# Editing a nanobody against a PHD-type domain-containing protein

The target is a PHD-type domain-containing protein from Dreissena polymorpha.

Target sequence: MPPKKSNRNNCEDCKKEVGSDDKALVCCVCEKWHHINCQHVPMDDYKFLTKSDDSIQWYCKSCRGASQKLLKMLTLVSKRQDQLEEEVKKYTVD

Starting nanobody, numbered sequentially along the chain: QVQLVESGGGSVQAGGSLRLSCAASGSTISTYAMAWFRQAPGKGREGVAVIRDGRPYFDAVKGRFTISQDNAKNTLYLQMNSLKPEDTAMYYCAAAENLNYQVRGLHEDEYDYWGQGTQVTVSS

A model of the two together, with the target as the first chain:
């Protein structure tokens, strides 16, 4: 289901609004906002992430474990697909 | 190395509208995170709206202001509707070379380039 577009930014952890002066991150998986204090993100890590490009992505605690497992499974599937493609090439007629 | 010049400010009665423009030169704005900030007298500079990759990420004024950009004209806009006296401030255009999409982008120290500002005055 595609996520609903909204200007409302409540923290998923404490259910309070993320104010304009609050430091918060949106999880790249669940797409919910989290105060850095609620997720125990140190200020130095937040500052580093802020100036990083999009190749570095933050996951909230609940999504982090599940996403790592999924990424590992996709890597294994991709390697198997490459192996099958090489095997198919051996049997194709030129 | 982007230069930013704001325009479109002025005086308007409460309930009115203004459209601010930020003309950019030296670089294309499509590669930057762009934002509007404002500073009222005696207050700090606060983020109003942020846009990157052509999509708005924040609107602090609950749907009254709309940020947009025209990449062909290399120009950032802020459409300001239903203006109130508390919207009176100097408005600034800002650009950041790197701003991770997972942050809100509302703090002035996150932005690298700034315009000189355009004054908006809303009378009751």
């Amino acid at each position: 289901m595609p996520p609903k577009k909204s200007n409302r930014n409540n923290c998923e952890d404490c259910k309070k609004e993320v104010g304009s002066d609050d430091k918060a991150l949106v999880c790249c998986v669940c797409e919910k906002w989290h105060h850095i204090n609620c997720q125990h993100v140190p200020m130095d890590d937040y500052k580093f992430l802020t100036k990083s490009d999009d190749s570095i992505q933050w996951y909230c605690k609940s999504c982090r474990g599940a996403s790592q497992k999924l990424l590992k499974m996709l890597t294994l599937v991709s390697k198997r697909q490459d192996q099958l493609e090489e095997e198919v090439k051996k049997y194709t007629v030129d | 190395q982007v230069q930013l010049v704001e325009s479109g400010g002025g005086s308007v009665q409460a309930g009115g509208s203004l459209r601010l423009s930020c003309a950019a030169s030296g670089s294309t704005i499509s590669t930057y995170a762009m934002a509007w900030f404002r500073q009222a007298p005696g207050k700090g500079r606060e983020g109003v709206a942020v846009i990157r990759d052509g999509r708005p990420y924040f609107d602090a004024v609950k749907g009254r202001f709309t940020i947009s950009q025209d990449n062909a004209k290399n120009t950032l806009y802020l459409q300001m509707n239903s203006l109130k006296p508390e919207d009176t401030a100097m408005y600034y255009c800002a650009a950041a070379e790197n701003l991770n999409y997972q942050v809100r982008g509302l703090h002035e120290d996150e932005y690298d380039y700034w315009g000189q500002g355009t004054q908006v005055t809303v009378s009751s």

Every structure and outcome here is a computed prediction, untested by experiment.

1. Put simply, R104W is predicted to leave this binder sticking to the target about as before. In the parent, our best design so far, Arg104 of CDR3 hydrogen-bonds to the backbone of target Val18 and Gly19 and rests against Val18 and Trp33. Tryptophan also reaches target Asn9 and Ala24, but the wider footprint brings no clear gain, so arginine stays.

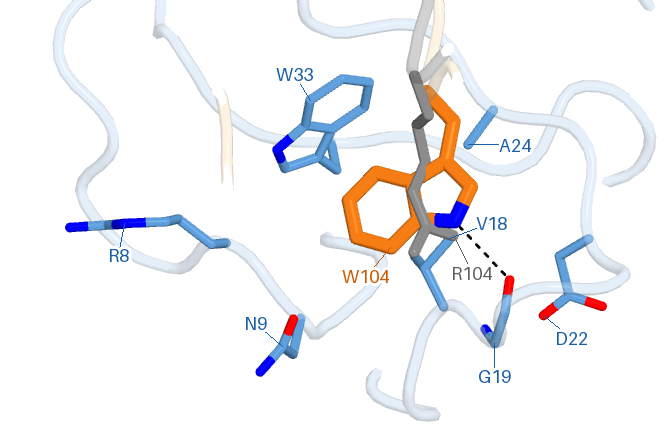
R104W beside target Val18, Gly19, Ala24 and Trp33, with the old side chain gray, the new one orange and target residues blue. Here and below, any dashes link polar atoms that lie close in one sampled model; the text follows the consensus of the predictions, so the two can differ.

2. Engagement of the target by the Y101R variant is predicted to stay much the same. In CDR3, Tyr101 lies against target Asp54 and hydrogen-bonds to it through the backbone. Arginine trades that bond for a salt bridge, a sensible match of charges but apparently an even exchange. We keep the parent.

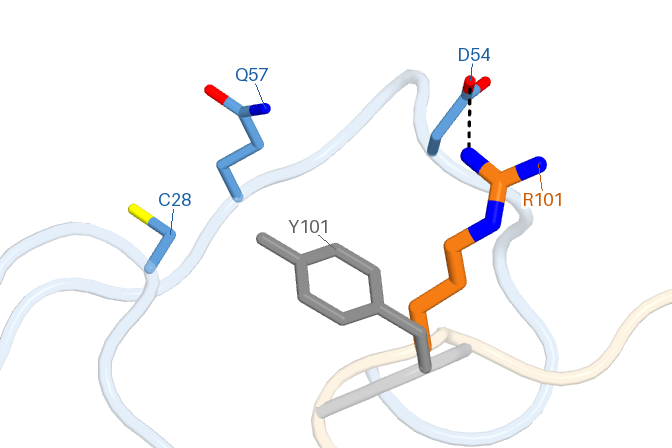
Y101R with target Asp54 and Gln57.

3. If F58T is made, binding is expected to be comparable. Phe58, in CDR2, only grazes target Asn9, and threonine makes no lasting contact. In this parent there seems to be little to lose, and the edit is set aside.

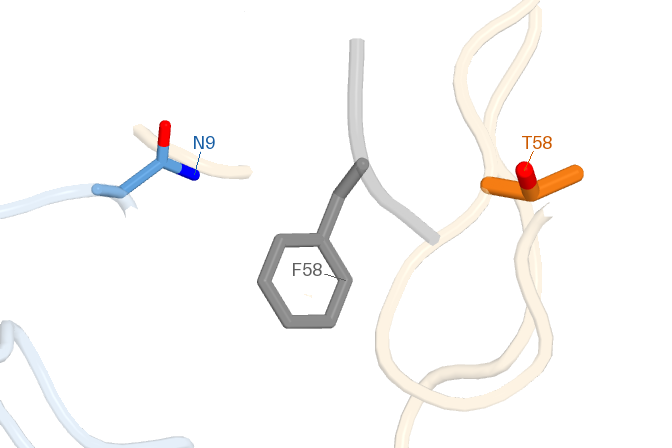
F58T with target Asn9.

4. Relative to the parent, V103Y is predicted to bind far worse. Val103 of CDR3 nestles against Tyr46 and Thr50 on a target helix. With tyrosine, the binder can no longer be placed reliably. My reading is that a spot suited to a compact hydrophobic group cannot take the ring, so valine stays.

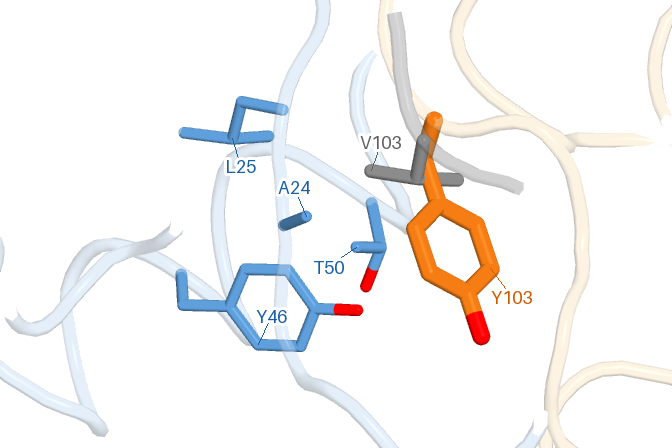
V103Y with target Leu25, Tyr46 and Thr50.

5. Predicted binding with R104T improves. Threonine gives up arginine's contacts with target Val18 and Gly19 and touches only Trp33. Elsewhere, binder Tyr57 meets Trp33, and framework Glu46 hydrogen-bonds to target Ser20, though it also nears the like-charged Asp21. A shorter side chain may let the surrounding binder surface settle closer. This design becomes the parent.

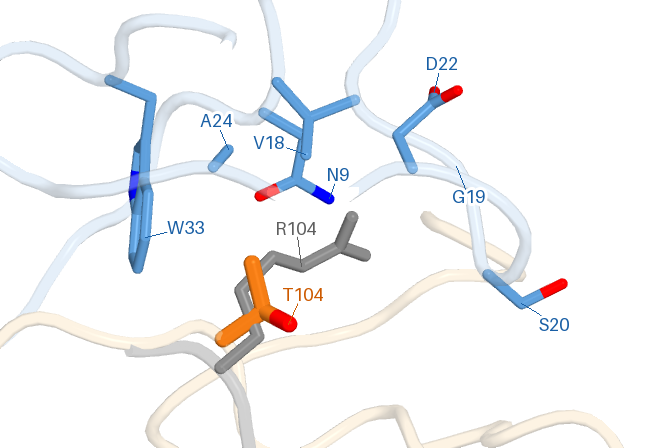
R104T with target Val18, Gly19, Ser20 and Trp33.

6. We try F58L, D59A and N100D together, and modelled binding drops sharply, leaving no dependable arrangement of the complex. In this parent, binder Phe58 lies against target Asn9, Val18 and Trp33, and the backbone of its neighbour Asp59 bonds to Asn9. Asn100 of CDR3 hydrogen-bonds to target Leu49, Thr50 and Ser52. Aspartate there would lose a hydrogen-bond donor and bring negative charge near target Asp53 and Asp54, but we cannot single out any edit. None is kept.

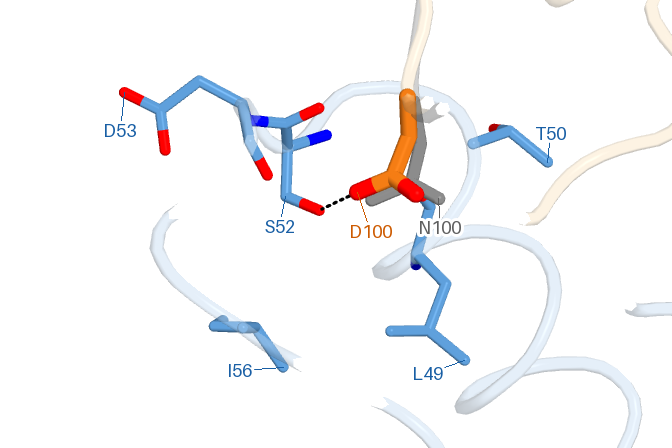
N100D with target Leu49, Thr50, Ser52 and Asp53.

7. Put simply, Q102Y is predicted to make this binder stick much less tightly. Gln102 of CDR3 pairs backbone to backbone with target Val26. Its side chain hydrogen-bonds to the backbone of Val26 and Trp58 and also lies against Gln57. Tyrosine, bulky and lacking that amide, yields no trustworthy placement, and we discard it.

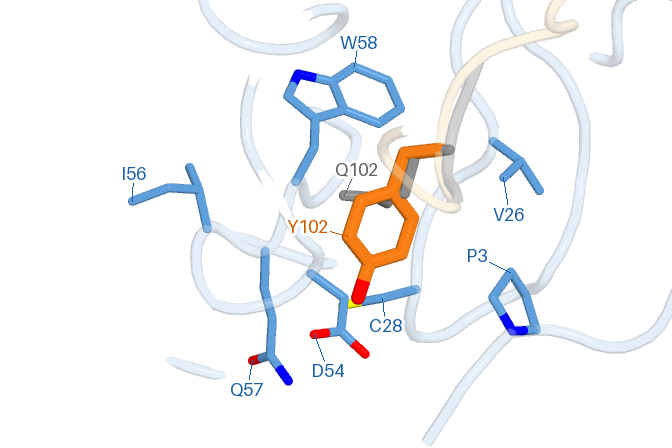
Q102Y with target Val26, Gln57 and Trp58.

8. Engagement of the target by the L106T variant is expected to remain about level. Leu106 of CDR3 leans on Ser20 in a target loop. Threonine keeps that contact and adds a hydrogen bond to Ser20's backbone, while binder His107 loses touch with target Lys23. The changes may cancel, and the parent stands.

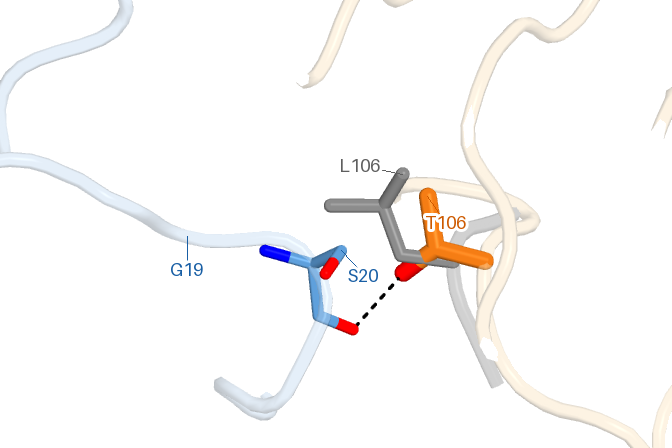
L106T with target Gly19 and Ser20.

9. If Q102I is made, predicted binding is far poorer, and the binder's position becomes uncertain. Isoleucine is nearer glutamine's size than tyrosine is, but its side chain cannot hydrogen-bond to the backbone of target Val26 or Trp58. Hydrophobic contact alone seems insufficient, so glutamine stays.

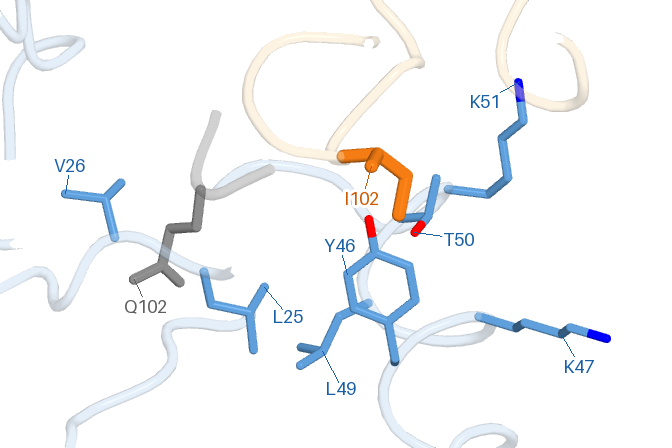
The Q102I variant laid onto the earlier design's pose, with target Leu25, Val26, Leu49 and Thr50.

10. Relative to the parent, Q102T is predicted to bind far worse, again without a credible bound arrangement. Threonine is polar, but it is short and has only a hydroxyl. Taken together, these substitutions suggest that target Val26 and Trp58 call for glutamine's reach and an amide that both donates and accepts hydrogen bonds. We keep Gln102.

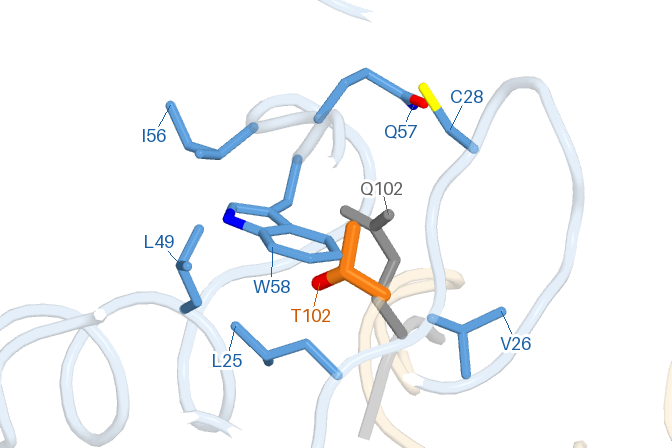
Q102T with target Val26, Gln57 and Trp58.

11. With R52K, Y101R and L106T together, predicted binding improves. In CDR2, Arg52 has no persistent contact, whereas Lys52 forms a salt bridge with target Asp54, as does binder Arg101. Binder Thr106 hydrogen-bonds to the backbone of target Ser20, and framework Gly47 replaces Glu46 as a bonding partner of that serine. Y101R and L106T were each neutral in earlier parents, but R52K is never tested alone, so the credit belongs to the combination. All three carry forward.

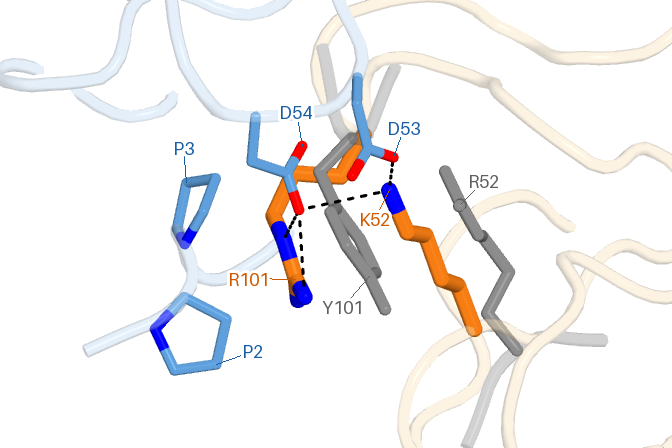
Y101R and R52K with target Asp53 and Asp54.

12. We try D53N, and modelled binding holds about steady. The binder's Asp53, in CDR2, sits close to the target's Asp54. Asparagine removes that pairing of negative charges but makes no stable contact of its own. The repulsion apparently costs little, and the parent is unchanged.

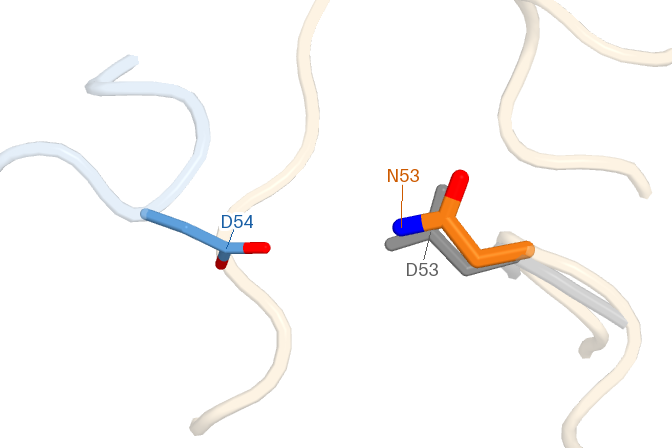
D53N with target Asp54.

13. Put simply, T104P is predicted to make this binder stick much less tightly. Proline retains threonine's contact with target Trp33 and adds Ala24, and binder Asp112 gains a salt bridge to target Lys51. However, binder Lys52 loses its bridge to Asp54, and Gly47 its bond to Ser20. Proline's rigid backbone may distort CDR3 and shift the binder. Threonine stays.

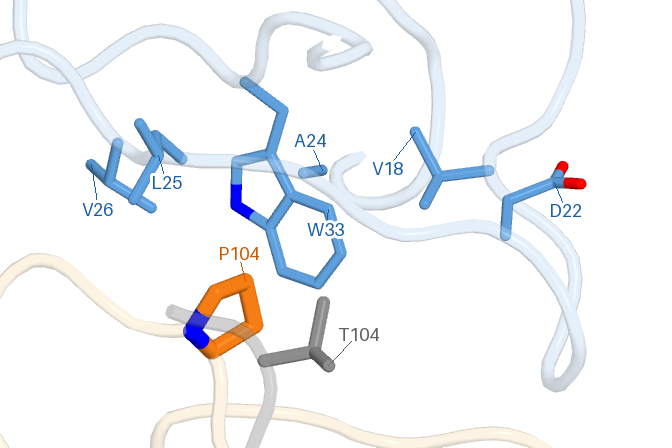
T104P with target Val18, Ala24 and Trp33.

14. Engagement of the target by the R55Q variant is predicted to be essentially unchanged. Neither arginine nor glutamine at this CDR2 position holds a contact with the target, which probably explains why the charge is dispensable. We stay with the parent.

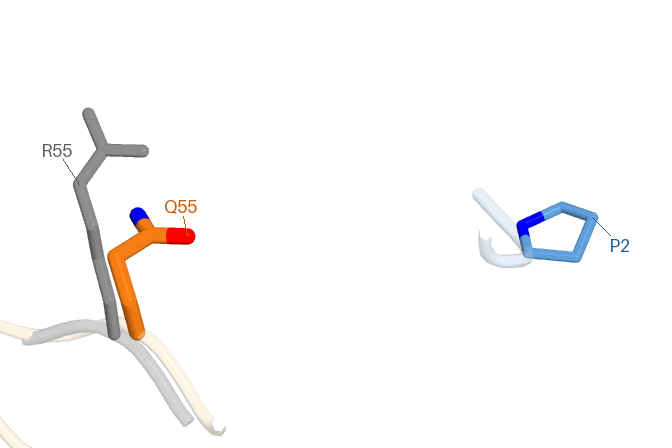
R55Q with target Pro2.

15. If F58Y, L99K and E110K are made together, binding is expected to be far poorer, with no reliable placement. Binder Phe58 would gain a hydroxyl where it meets target Asn9, Val18 and Trp33. In CDR3, Leu99 only brushes target Thr50 and Asp54, while Glu110 rests on Thr50 and bonds to Lys51 through its own backbone. New lysines might repel target Lys51, but the effects cannot be separated. All three edits are dropped.

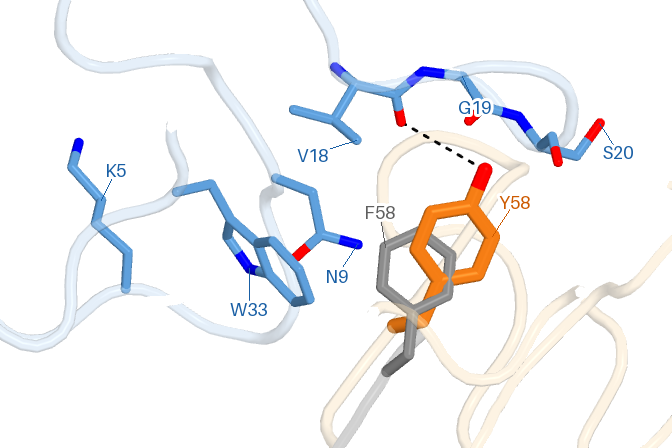
F58Y with target Asn9, Val18 and Trp33.

16. Relative to the parent, Y57L is predicted to bind better. At this CDR2 position, tyrosine and leucine alike make only glancing contact with target Trp33, so the contacts do not explain the gain. The leucine design becomes the parent.

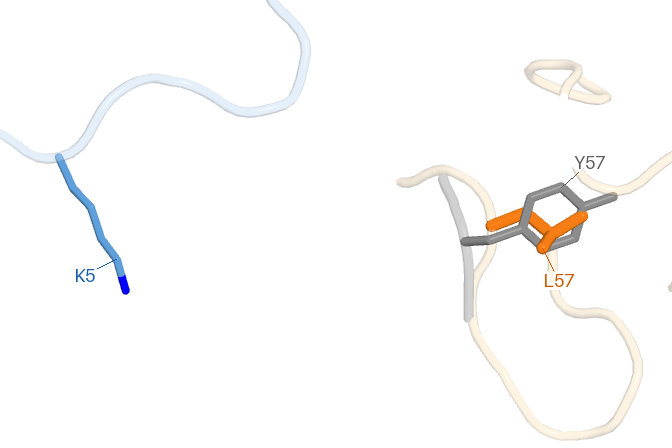
Y57L with target Lys5.

17. Predicted binding with T104Y worsens. Tyrosine keeps the contact with target Trp33, hydrogen-bonds to Asn9 and the backbone of Val18, and touches Gly19. Meanwhile, binder Phe58 shifts from Asn9 to Ser20, and Gly47 loses its bond to Ser20. As with tryptophan, extra contacts bring no advantage, perhaps because a large side chain crowds its neighbours. We retain threonine.

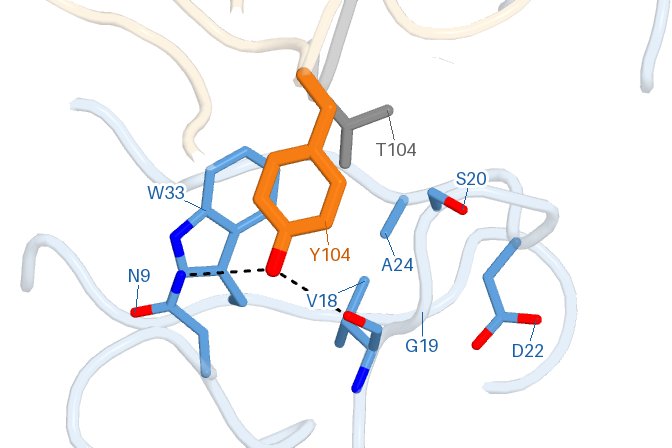
T104Y with target Asn9, Val18, Gly19 and Trp33.

18. We try T106I, and modelled binding drops. Isoleucine still touches target Ser20 but has no hydroxyl to bond with its backbone, and binder Gly47 loses its bond to Ser20 too. Since leucine and threonine were comparable in an earlier parent, the hydroxyl's value may depend on its surroundings. Threonine stays.

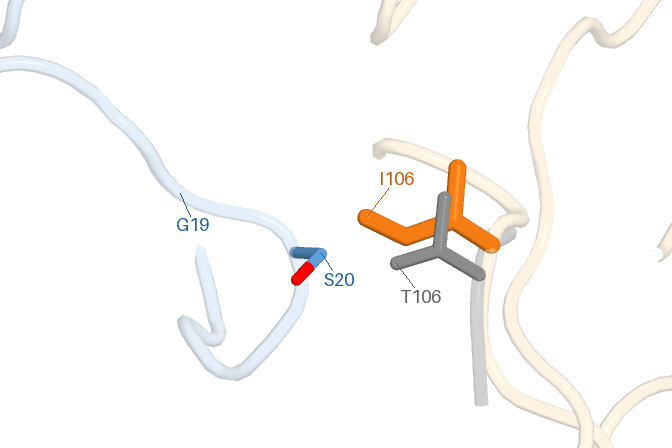
T106I with target Gly19 and Ser20.

The best design overall is design 16, which carries R52K, Y57L, Y101R, R104T and L106T. It has a confidently modelled interface and is predicted to bind far better than the starting nanobody.

Final sequence: QVQLVESGGGSVQAGGSLRLSCAASGSTISTYAMAWFRQAPGKGREGVAVIKDGRPLFDAVKGRFTISQDNAKNTLYLQMNSLKPEDTAMYYCAAAENLNRQVTGTHEDEYDYWGQGTQVTVSS

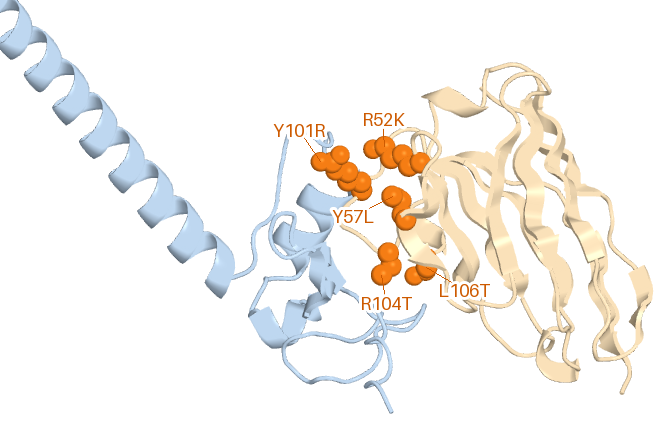
The whole final complex, with the target pale blue, the binder pale orange and the side chains that differ from the start as orange spheres.

So what does this target want? The predictions favor an interface carried mainly by CDR3, with glutamine at binder position 102 bonding to the backbone of target Val26 and Trp58, and a compact valine at 103 against Tyr46 and Thr50. At 104 they favor a small threonine beside target Trp33, and at 106, in the final setting, a hydroxyl for the backbone of Ser20. Binder Asn100 and Glu110 along target Thr50, and Phe58 against Asn9, Val18 and Trp33, look worth preserving, although the damaging edits there came only in groups.

The predictions also favor lysine at binder position 52 and arginine at 101 near target Asp54, as part of a combination with Thr106, and leucine at 57 for reasons that remain unclear. They argue against replacing Gln102, putting a bulky ring at 103, proline or tyrosine at 104, or isoleucine at 106, and against assuming that a side chain with more contacts makes a better design.